# Minibinder design against PTS sugar transporter subunit IIA

The target was PTS sugar transporter subunit IIA from Selenomonadaceae.

Target sequence: MKMIFVANEHLATALQESLAGYFDRPDTAAVDFCYPDHEAGTRRLAKILSEALDRNPAENFLILADTFGSTAYNETSLLLSRTGLSGRAVVVTGMNLPMAIKYYGLKDAVSLGYLHELQEDAAKESYAG

Starting binder sequence: MSEREQERAAEEVRRIYEEAGANSPKAQPIKQMILDDIYSGGVPSIEGAAIYARAQVRLLKNR

Structure prediction before any mutation:
């Protein structure tokens, strides 16, 4: 599946560059949602999604977002709903480098459904502790 | 997972890395990240830990 970082300002690009310290030329994309033109971020994300589907019409998406409720998170969620891709994507919030390394390893080893369950279990554990 | 289950998951991760011969300087930080994730409650089961470890070992071998 295609892994994409989304975040406010420049955090997505920074995390993508940090991931490249662990894996040579990792196959990821990054979208920075920069104030005041968040729509440019949405357009860039739409292009990335469209190009991925052109290469593989059955492509699924793993999206790591900075924080729940951020502009990047909200714009991504709206775009997925608007394009009918919500059922083909998992959006994971609270991204950091260990999470990026974890999901980069998992994205081609597990199903989209497994990632949905993993996300739900992690949220439950995080909330409880 | 309980503390006992966390220890079993950690042992399984160590076993997977050992059997794969994944002892390099590149492998150790990632292995430690998996172990830390287990003890912090970020891994839901022993099987989940094994899946995580096997996926990371495969990436190291394919680089």
């Amino acid at each position: 599946m295609k892994m994409i970082f989304v975040a406010n300002e420049h955090l997505a690009t920074a995390l993508q560059e940090s991931l490249a310290g662990y894996f040579d030329r990792p196959d990821t994309a990054a979208v920075d949602f920069c104030y005041p033109d968040h729509e440019a971020g949405t357009r860039r994300l739409a292009k990335i999604l469209s190009e991925a589907l052109d290469r593989n019409p059955a492509e699924n998406f793993l999206i790591l977002a900075d924080t729940f409720g951020s502009t990047a998170y909200n714009e991504t969620s709206l775009l997925l709903s608007r394009t009918g891709l919500s059922g083909r994507a998992v959006v994971v919030t609270g991204m950091n480098l260990p999470m990026a390394i974890k999901y980069y390893g998992l994205k081609d080893a597990v199903s989209l459904g497994y990632l949905h369950e993993l996300q739900e279990d992690a949220a439950k554990e995080s909330y409880a502790g | 997972m309980s503390e006992r289950e966390q220890e079993r998951a950690a042992e399984e991760v160590r076993r997977i890395y050992e059997e794969a011969g994944a002892n390099s300087p590149k492998a150790q930080p990632i292995k430690q990240m998996i172990l830390d994730d287990i003890y912090s409650g970020g891994v839901p089961s022993i099987e989940g830990a094994a899946i995580y470890a096997r996926a990371q070992v495969r990436l190291l071998k394919n680089r």

All structures and binding outcomes here were computed, not measured in experiments.

Mutant 1. Following p.Pro29Phe, the complex showed improved predicted binding over the starting design, the first baseline. Pro29, in binder helix 2, had no steady target contact, whereas Phe29 packed against target Tyr22. Binder Lys26 also reached Tyr22 and binder Met33 gained target Pro98, while Ile30 and Met33 let go of Tyr22. Pairing aromatic rings probably helped, and removing a proline may have steadied the helix. This mutant became the baseline.

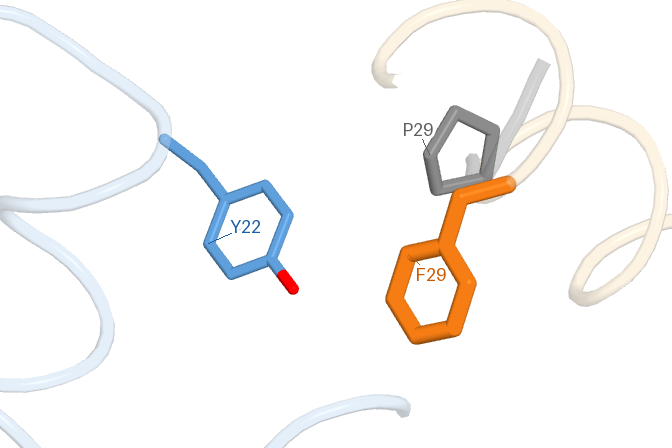
The p.Pro29Phe replacement beside target Tyr22, with the old side chain in gray, the new one in orange and target residues in blue. In every panel, a dashed line is a polar contact in that particular model; only those that persist from model to model count as bonds in the text.

Mutant 2. In a word, the prediction for p.Val43Leu was worse. Val43 sat in the binder loop between helices 2 and 3 and had no lasting contact with the target. The leucine version could not be placed on the target reliably, so the contacts did not explain the loss. The baseline kept valine.

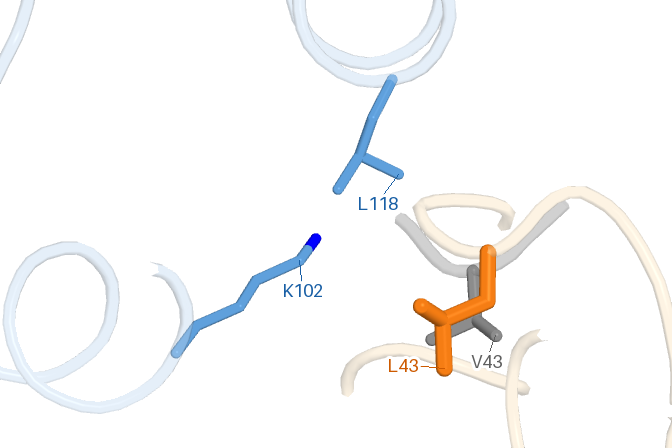
The p.Val43Leu replacement with target Lys102 and Leu118.

Mutant 3. The p.Ser40Ile variant brought no real predicted gain or loss. Ser40, at the end of binder helix 2, only grazed target Glu125, and Ile40 held no consistent contact. The position seemed too peripheral for a change from small and polar to larger and hydrophobic to matter. The baseline was unchanged.

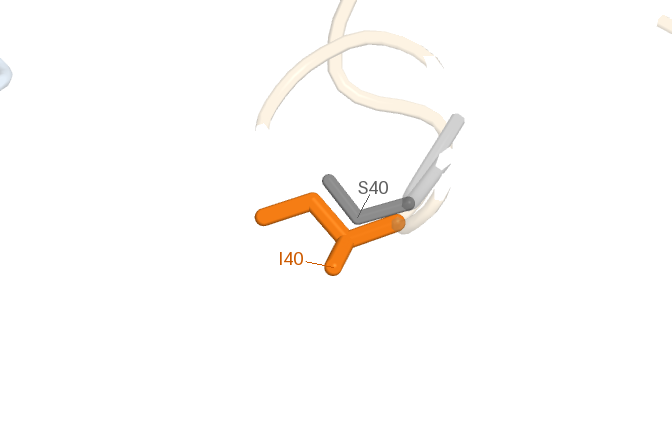
The p.Ser40Ile replacement, with no target residue near enough to be drawn.

Mutant 4. With p.Phe29Trp/p.Pro44Lys/p.Gln56Trp, the binder was predicted to hold the target far more loosely. In the baseline, Phe29 lay against target Tyr22, Pro44 in the loop rested on target Leu118, and Gln56 in helix 3 hydrogen-bonded to the backbone of target Ile101. No dependable arrangement emerged for the mutant. The tryptophans may have been too bulky, or the charged lysine a poor partner for leucine, but the effects could not be separated. None was kept.

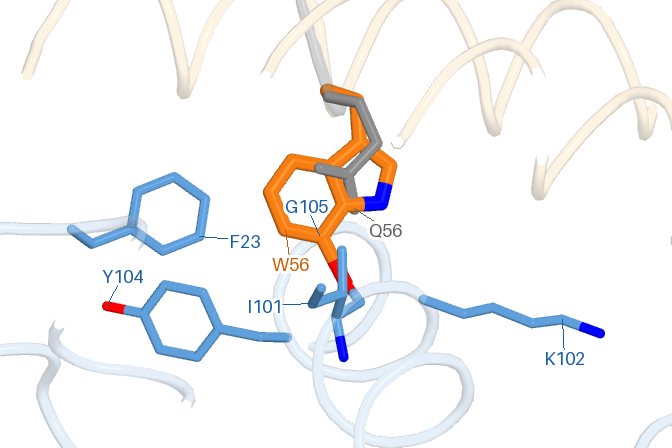
The p.Gln56Trp replacement with target Phe23, Ile101, Lys102, Tyr104 and Gly105.

Mutant 5. Following p.Tyr52Pro, predicted binding was severely impaired. Tyr52, in binder helix 3, had packed against target Lys102, and with proline the binding mode became uncertain. Proline lacks the amide hydrogen needed for helical hydrogen bonding, so it likely distorted the helix as well as removing that packing. The baseline retained tyrosine.

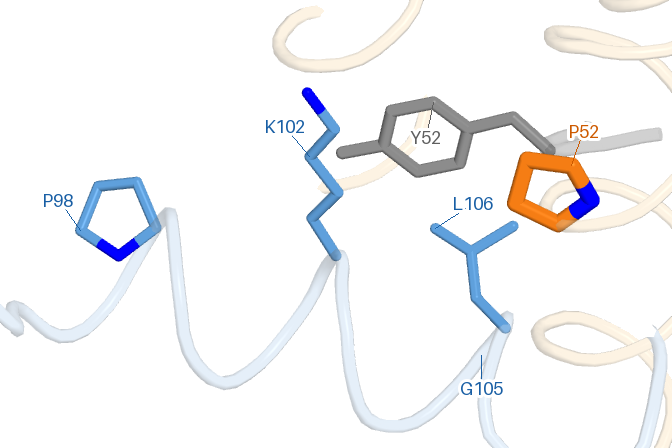
The p.Tyr52Pro replacement with target Pro98, Lys102, Gly105 and Leu106.

Mutant 6. The computed result for p.Gly41Lys/p.Gly48Leu could be summed up as worse. Gly41, in the binder loop, had only brushed target Glu125, and Gly48, in helix 3, had only brushed target Tyr114. The mutant could not be positioned with confidence, leaving no evidence of a salt bridge from the lysine or packing by the leucine. This pair alone did not show which replacement was responsible, and the baseline stayed.

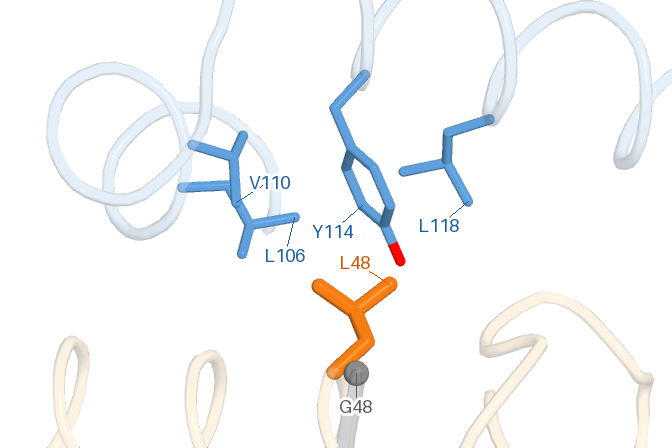
The p.Gly48Leu replacement with target Leu106, Val110, Tyr114 and Leu118.

Mutant 7. The p.Leu59Ile variant was dropped, with weaker predicted binding. Leu59, late in binder helix 3, had nestled against target Phe23 and Tyr104, while the isoleucine version had no well-defined placement. The two side chains are similar in size and hydrophobicity, but isoleucine branches closer to the backbone. That shape may have fitted the aromatic patch, or the helix itself, less well.

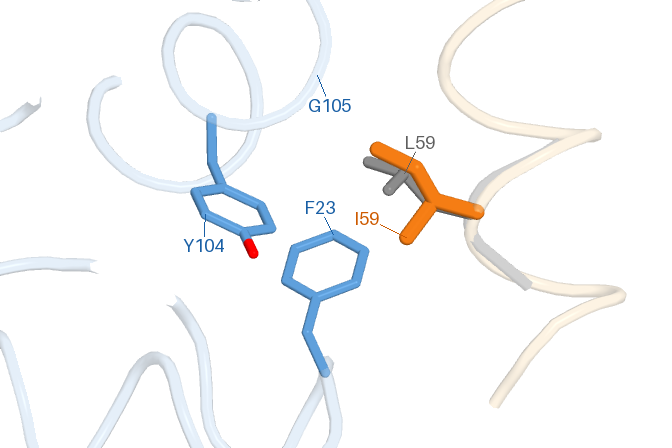
The p.Leu59Ile replacement with target Phe23, Tyr104 and Gly105.

Mutant 8. As for p.Gly41Ala, the binder was predicted to grip the target more loosely. Gly41 had only a marginal contact with target Glu125, yet adding a methyl group left the modelled complex unresolved. Both mutants that replaced this glycine had fared worse, suggesting that the turn out of helix 2 needed a backbone conformation that glycine adopts most easily. Gly41 was retained.

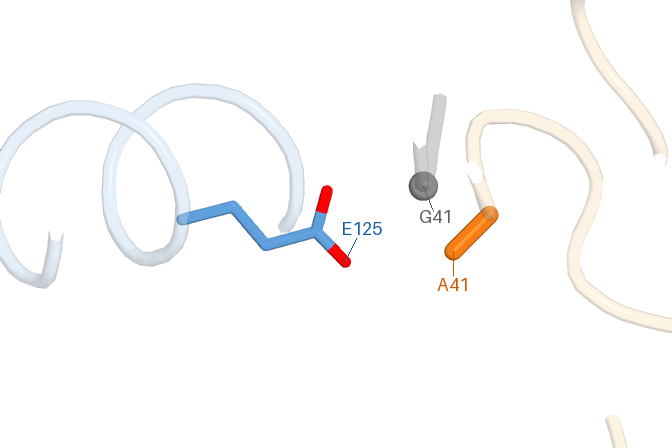
The p.Gly41Ala replacement with target Glu125.

Mutant 9. Following p.Pro44Ser/p.Gln56Arg, the complex showed greatly impaired predicted binding. Pro44 had packed against target Leu118 and Gln56 had bonded to the backbone of target Ile101, but the mutant gave no trustworthy contacts. Serine offers less hydrophobic surface and rigidity than proline, while arginine would put a long, positive side chain near target Lys102. Either could have hurt. As in mutant 4, these positions changed together, and neither replacement was carried forward.

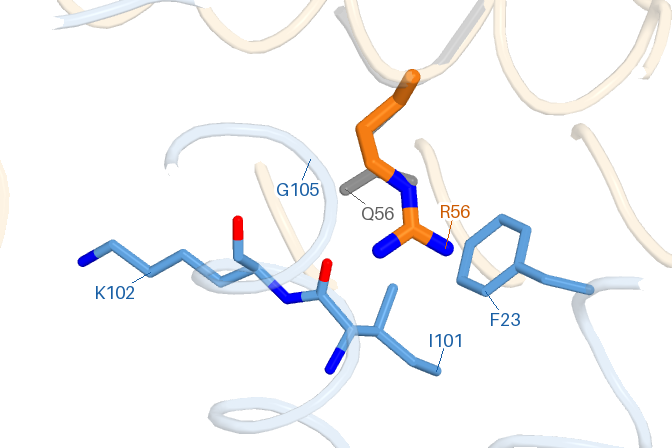
The p.Gln56Arg replacement, laid onto the baseline pose, with target Phe23, Ile101, Lys102 and Gly105.

Mutant 10. In a word, p.Ile30Thr/p.Gly48Leu/p.Tyr52Leu was predicted to be better. In binder helix 2, Thr30 kept the contact that isoleucine had made with target Ile101 and added Tyr22. In helix 3, Leu48 packed against target Tyr114 and Leu118, where glycine had hardly reached Tyr114, and position 52 moved from target Lys102 to Leu106. Elsewhere, binder Lys26 gained target Gly21, Phe29 gained Ile101 and Gln56 gained Phe23, although the backbone hydrogen bond from binder Gly42 to Lys102 was lost. The leucines plausibly covered the hydrophobic surface more fully, but no replacement could be credited alone. The presence of Leu48 here also pointed toward Lys41 as the problem in mutant 6. All three entered the baseline.

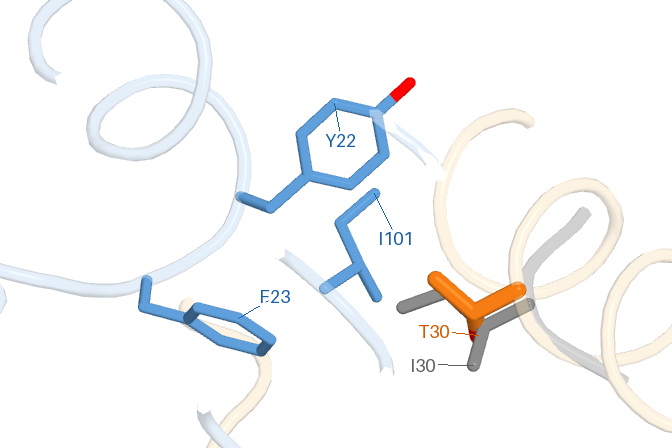
The p.Ile30Thr replacement with target Tyr22, Phe23 and Ile101.

Mutant 11. The p.Tyr39Glu/p.Arg63Leu variant was a keeper, with better predicted binding. Position 39 lay in binder helix 2 and position 63 at the C-terminus, and neither had a steady target contact before or after. The contacts therefore did not explain the gain. An indirect effect through the fold or the more negative net charge was possible. Both replacements joined the baseline.

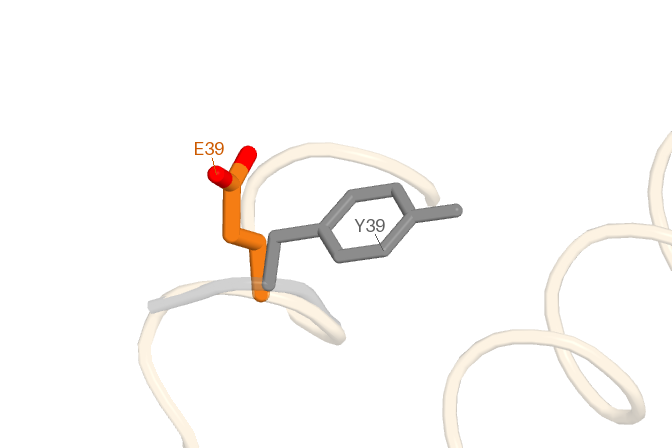
The p.Tyr39Glu replacement, with no target residue close enough to be shown.

Mutant 12. With p.Val43Leu/p.Gln56Ala, the binder was predicted to hold the target more tightly. Leu43 lightly touched target Lys102, where valine had made no steady contact. Ala56 still packed against target Phe23 but gave up the glutamine's hydrogen bond to the Ile101 backbone. Binder Asp37 and Leu52 gained packing against Lys102 and Leu48 gained target Leu106, while binder Leu60 lost target Tyr22. A small, helix-favoring alanine may have let helix 3 settle closer. Leu43 alone had been worse in mutant 2, but the baseline had since changed, so its share here was unclear. This mutant became the baseline.

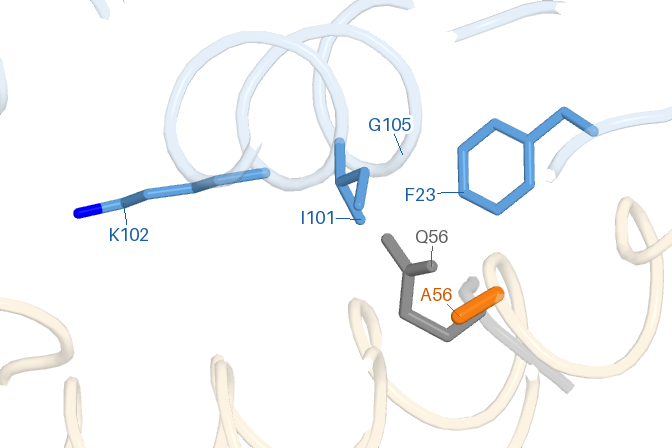
The p.Gln56Ala replacement with target Phe23, Ile101, Lys102 and Gly105.

Mutant 13. Following p.Met33Phe/p.Asp37Met, predicted binding fell sharply. In binder helix 2, Met33 had fitted against target Pro98, Ile101 and Lys102, and Asp37 had both packed against Lys102 and formed a salt bridge with it. The mutant had no convincing bound arrangement. Neutral methionine could not supply that salt bridge, and a rigid ring at 33 may have crowded a space suited to a flexible chain. Their separate costs were unknown, and both were discarded.

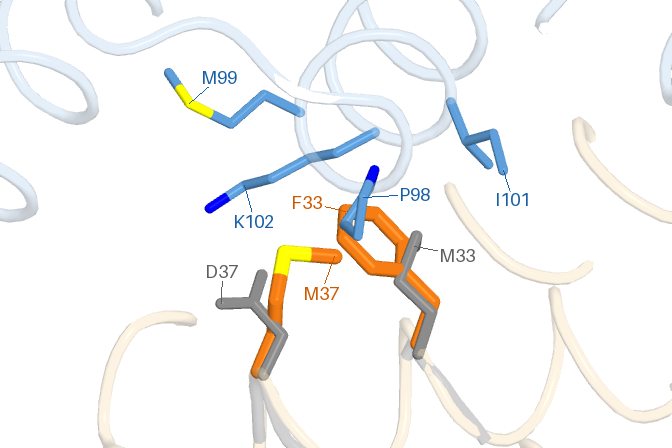
The p.Met33Phe/p.Asp37Met replacements, laid onto the baseline pose, with target Pro98, Met99, Ile101 and Lys102.

Mutant 14. Summed up, the prediction for p.Gly42Arg/p.Leu52Tyr/p.Ala56Lys was far worse. In the baseline, the backbone of loop residue Gly42 was again hydrogen-bonded to target Lys102, Leu52 lay against target Lys102, Gly105 and Leu106, and Ala56 met target Phe23. The mutant could not be docked reliably. Every replacement added bulk, and arginine and lysine brought positive charge near Lys102, so crowding or repulsion was plausible. No single cause was isolated, and the baseline stood.

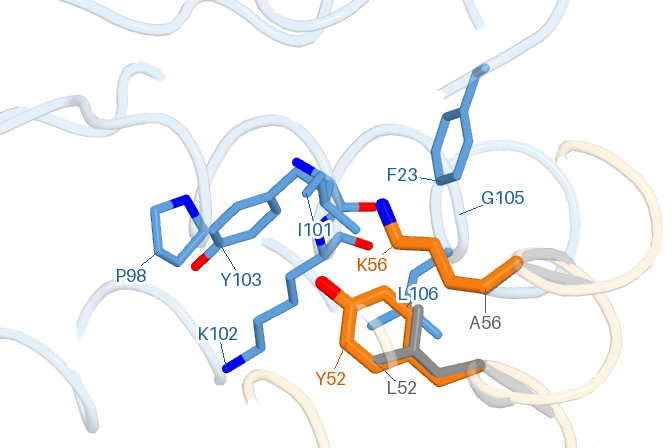
The p.Leu52Tyr/p.Ala56Lys replacements, laid onto the baseline pose, with target residues including Phe23, Ile101, Lys102, Gly105 and Leu106.

Mutant 15. The p.Leu52Phe variant was dropped, with much weaker predicted binding. Leu52 had sat against target Lys102, Gly105 and Leu106, and phenylalanine left the placement of the binder in doubt. Earlier baselines had accommodated tyrosine here, so a ring was not inherently excluded. More likely, the interface that formed with Leu48 and Ala56 no longer had room for one, which would also fit mutant 14.

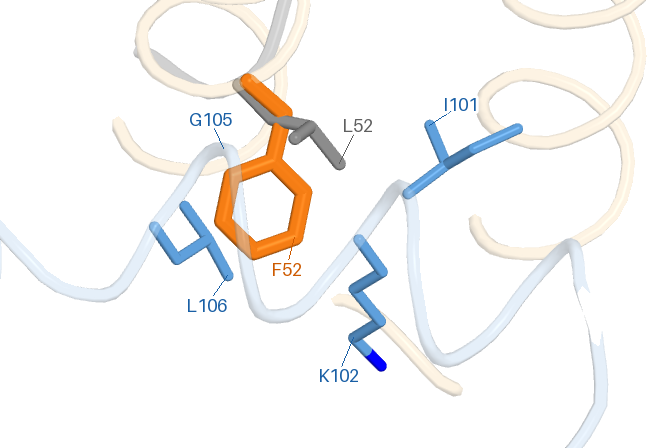
The p.Leu52Phe replacement, laid onto the baseline pose, with target Ile101, Lys102, Gly105 and Leu106.

Mutant 16. As for p.Leu60Phe, the binder was predicted to bind far more loosely. Leu60, just beyond binder helix 3, had packed against target Phe23. The mutant yielded no reliable model of the complex, and so no sign of ring stacking. The larger, flatter side chain may not have fitted beside Phe23. The baseline kept leucine.

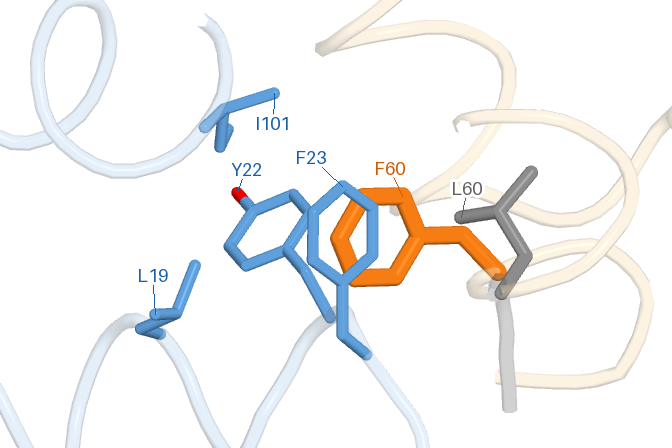
The p.Leu60Phe replacement, laid onto the baseline pose, with target Leu19, Tyr22, Phe23 and Ile101.

The best design overall was mutant 12, which carried p.Pro29Phe/p.Ile30Thr/p.Tyr39Glu/p.Val43Leu/p.Gly48Leu/p.Tyr52Leu/p.Gln56Ala/p.Arg63Leu. Its interface was modelled with confidence, and its predicted binding was far better than that of the starting design.

Final binder sequence: MSEREQERAAEEVRRIYEEAGANSPKAQFTKQMILDDIESGGLPSIELAAILARAAVRLLKNL

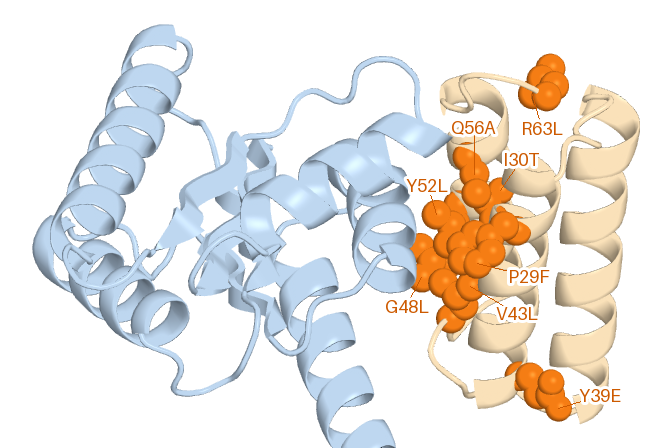
The whole final complex, with the target in pale blue, the binder in pale orange and side chains that differ from the start as orange spheres.

For this target, the predictions favored close hydrophobic packing from two binder helices. On helix 2, that meant an aromatic Phe29 and a compact Thr30 against target Tyr22 and Ile101, and a flexible Met33 against target Pro98, Ile101 and Lys102. On helix 3 and just beyond it, they favored leucines at 48 and 52 along the target surface from Lys102 to Leu118, small alanines at 55 and 56 facing target Gly105 and Phe23, and leucines at 59 and 60 against Phe23. Binder Pro44 added cover for Leu118.

The favored polar contacts were an acidic Asp37 and the Gly42 backbone, both engaging target Lys102. Binder Lys26, Leu59 and Lys61 also hydrogen-bonded to the target backbone between Ala20 and Asp24, although Lys26 and Lys61 were never varied.

The predictions argued against replacing binder Gly41, putting proline at 52 or isoleucine at 59, and adding aromatic rings at 52 or 60 in the final interface. With less certainty, because the replacements came in groups, they also disfavored large or positive side chains at 42 and 56, extra bulk at 29 or 33, and the loss of Asp37 or Pro44.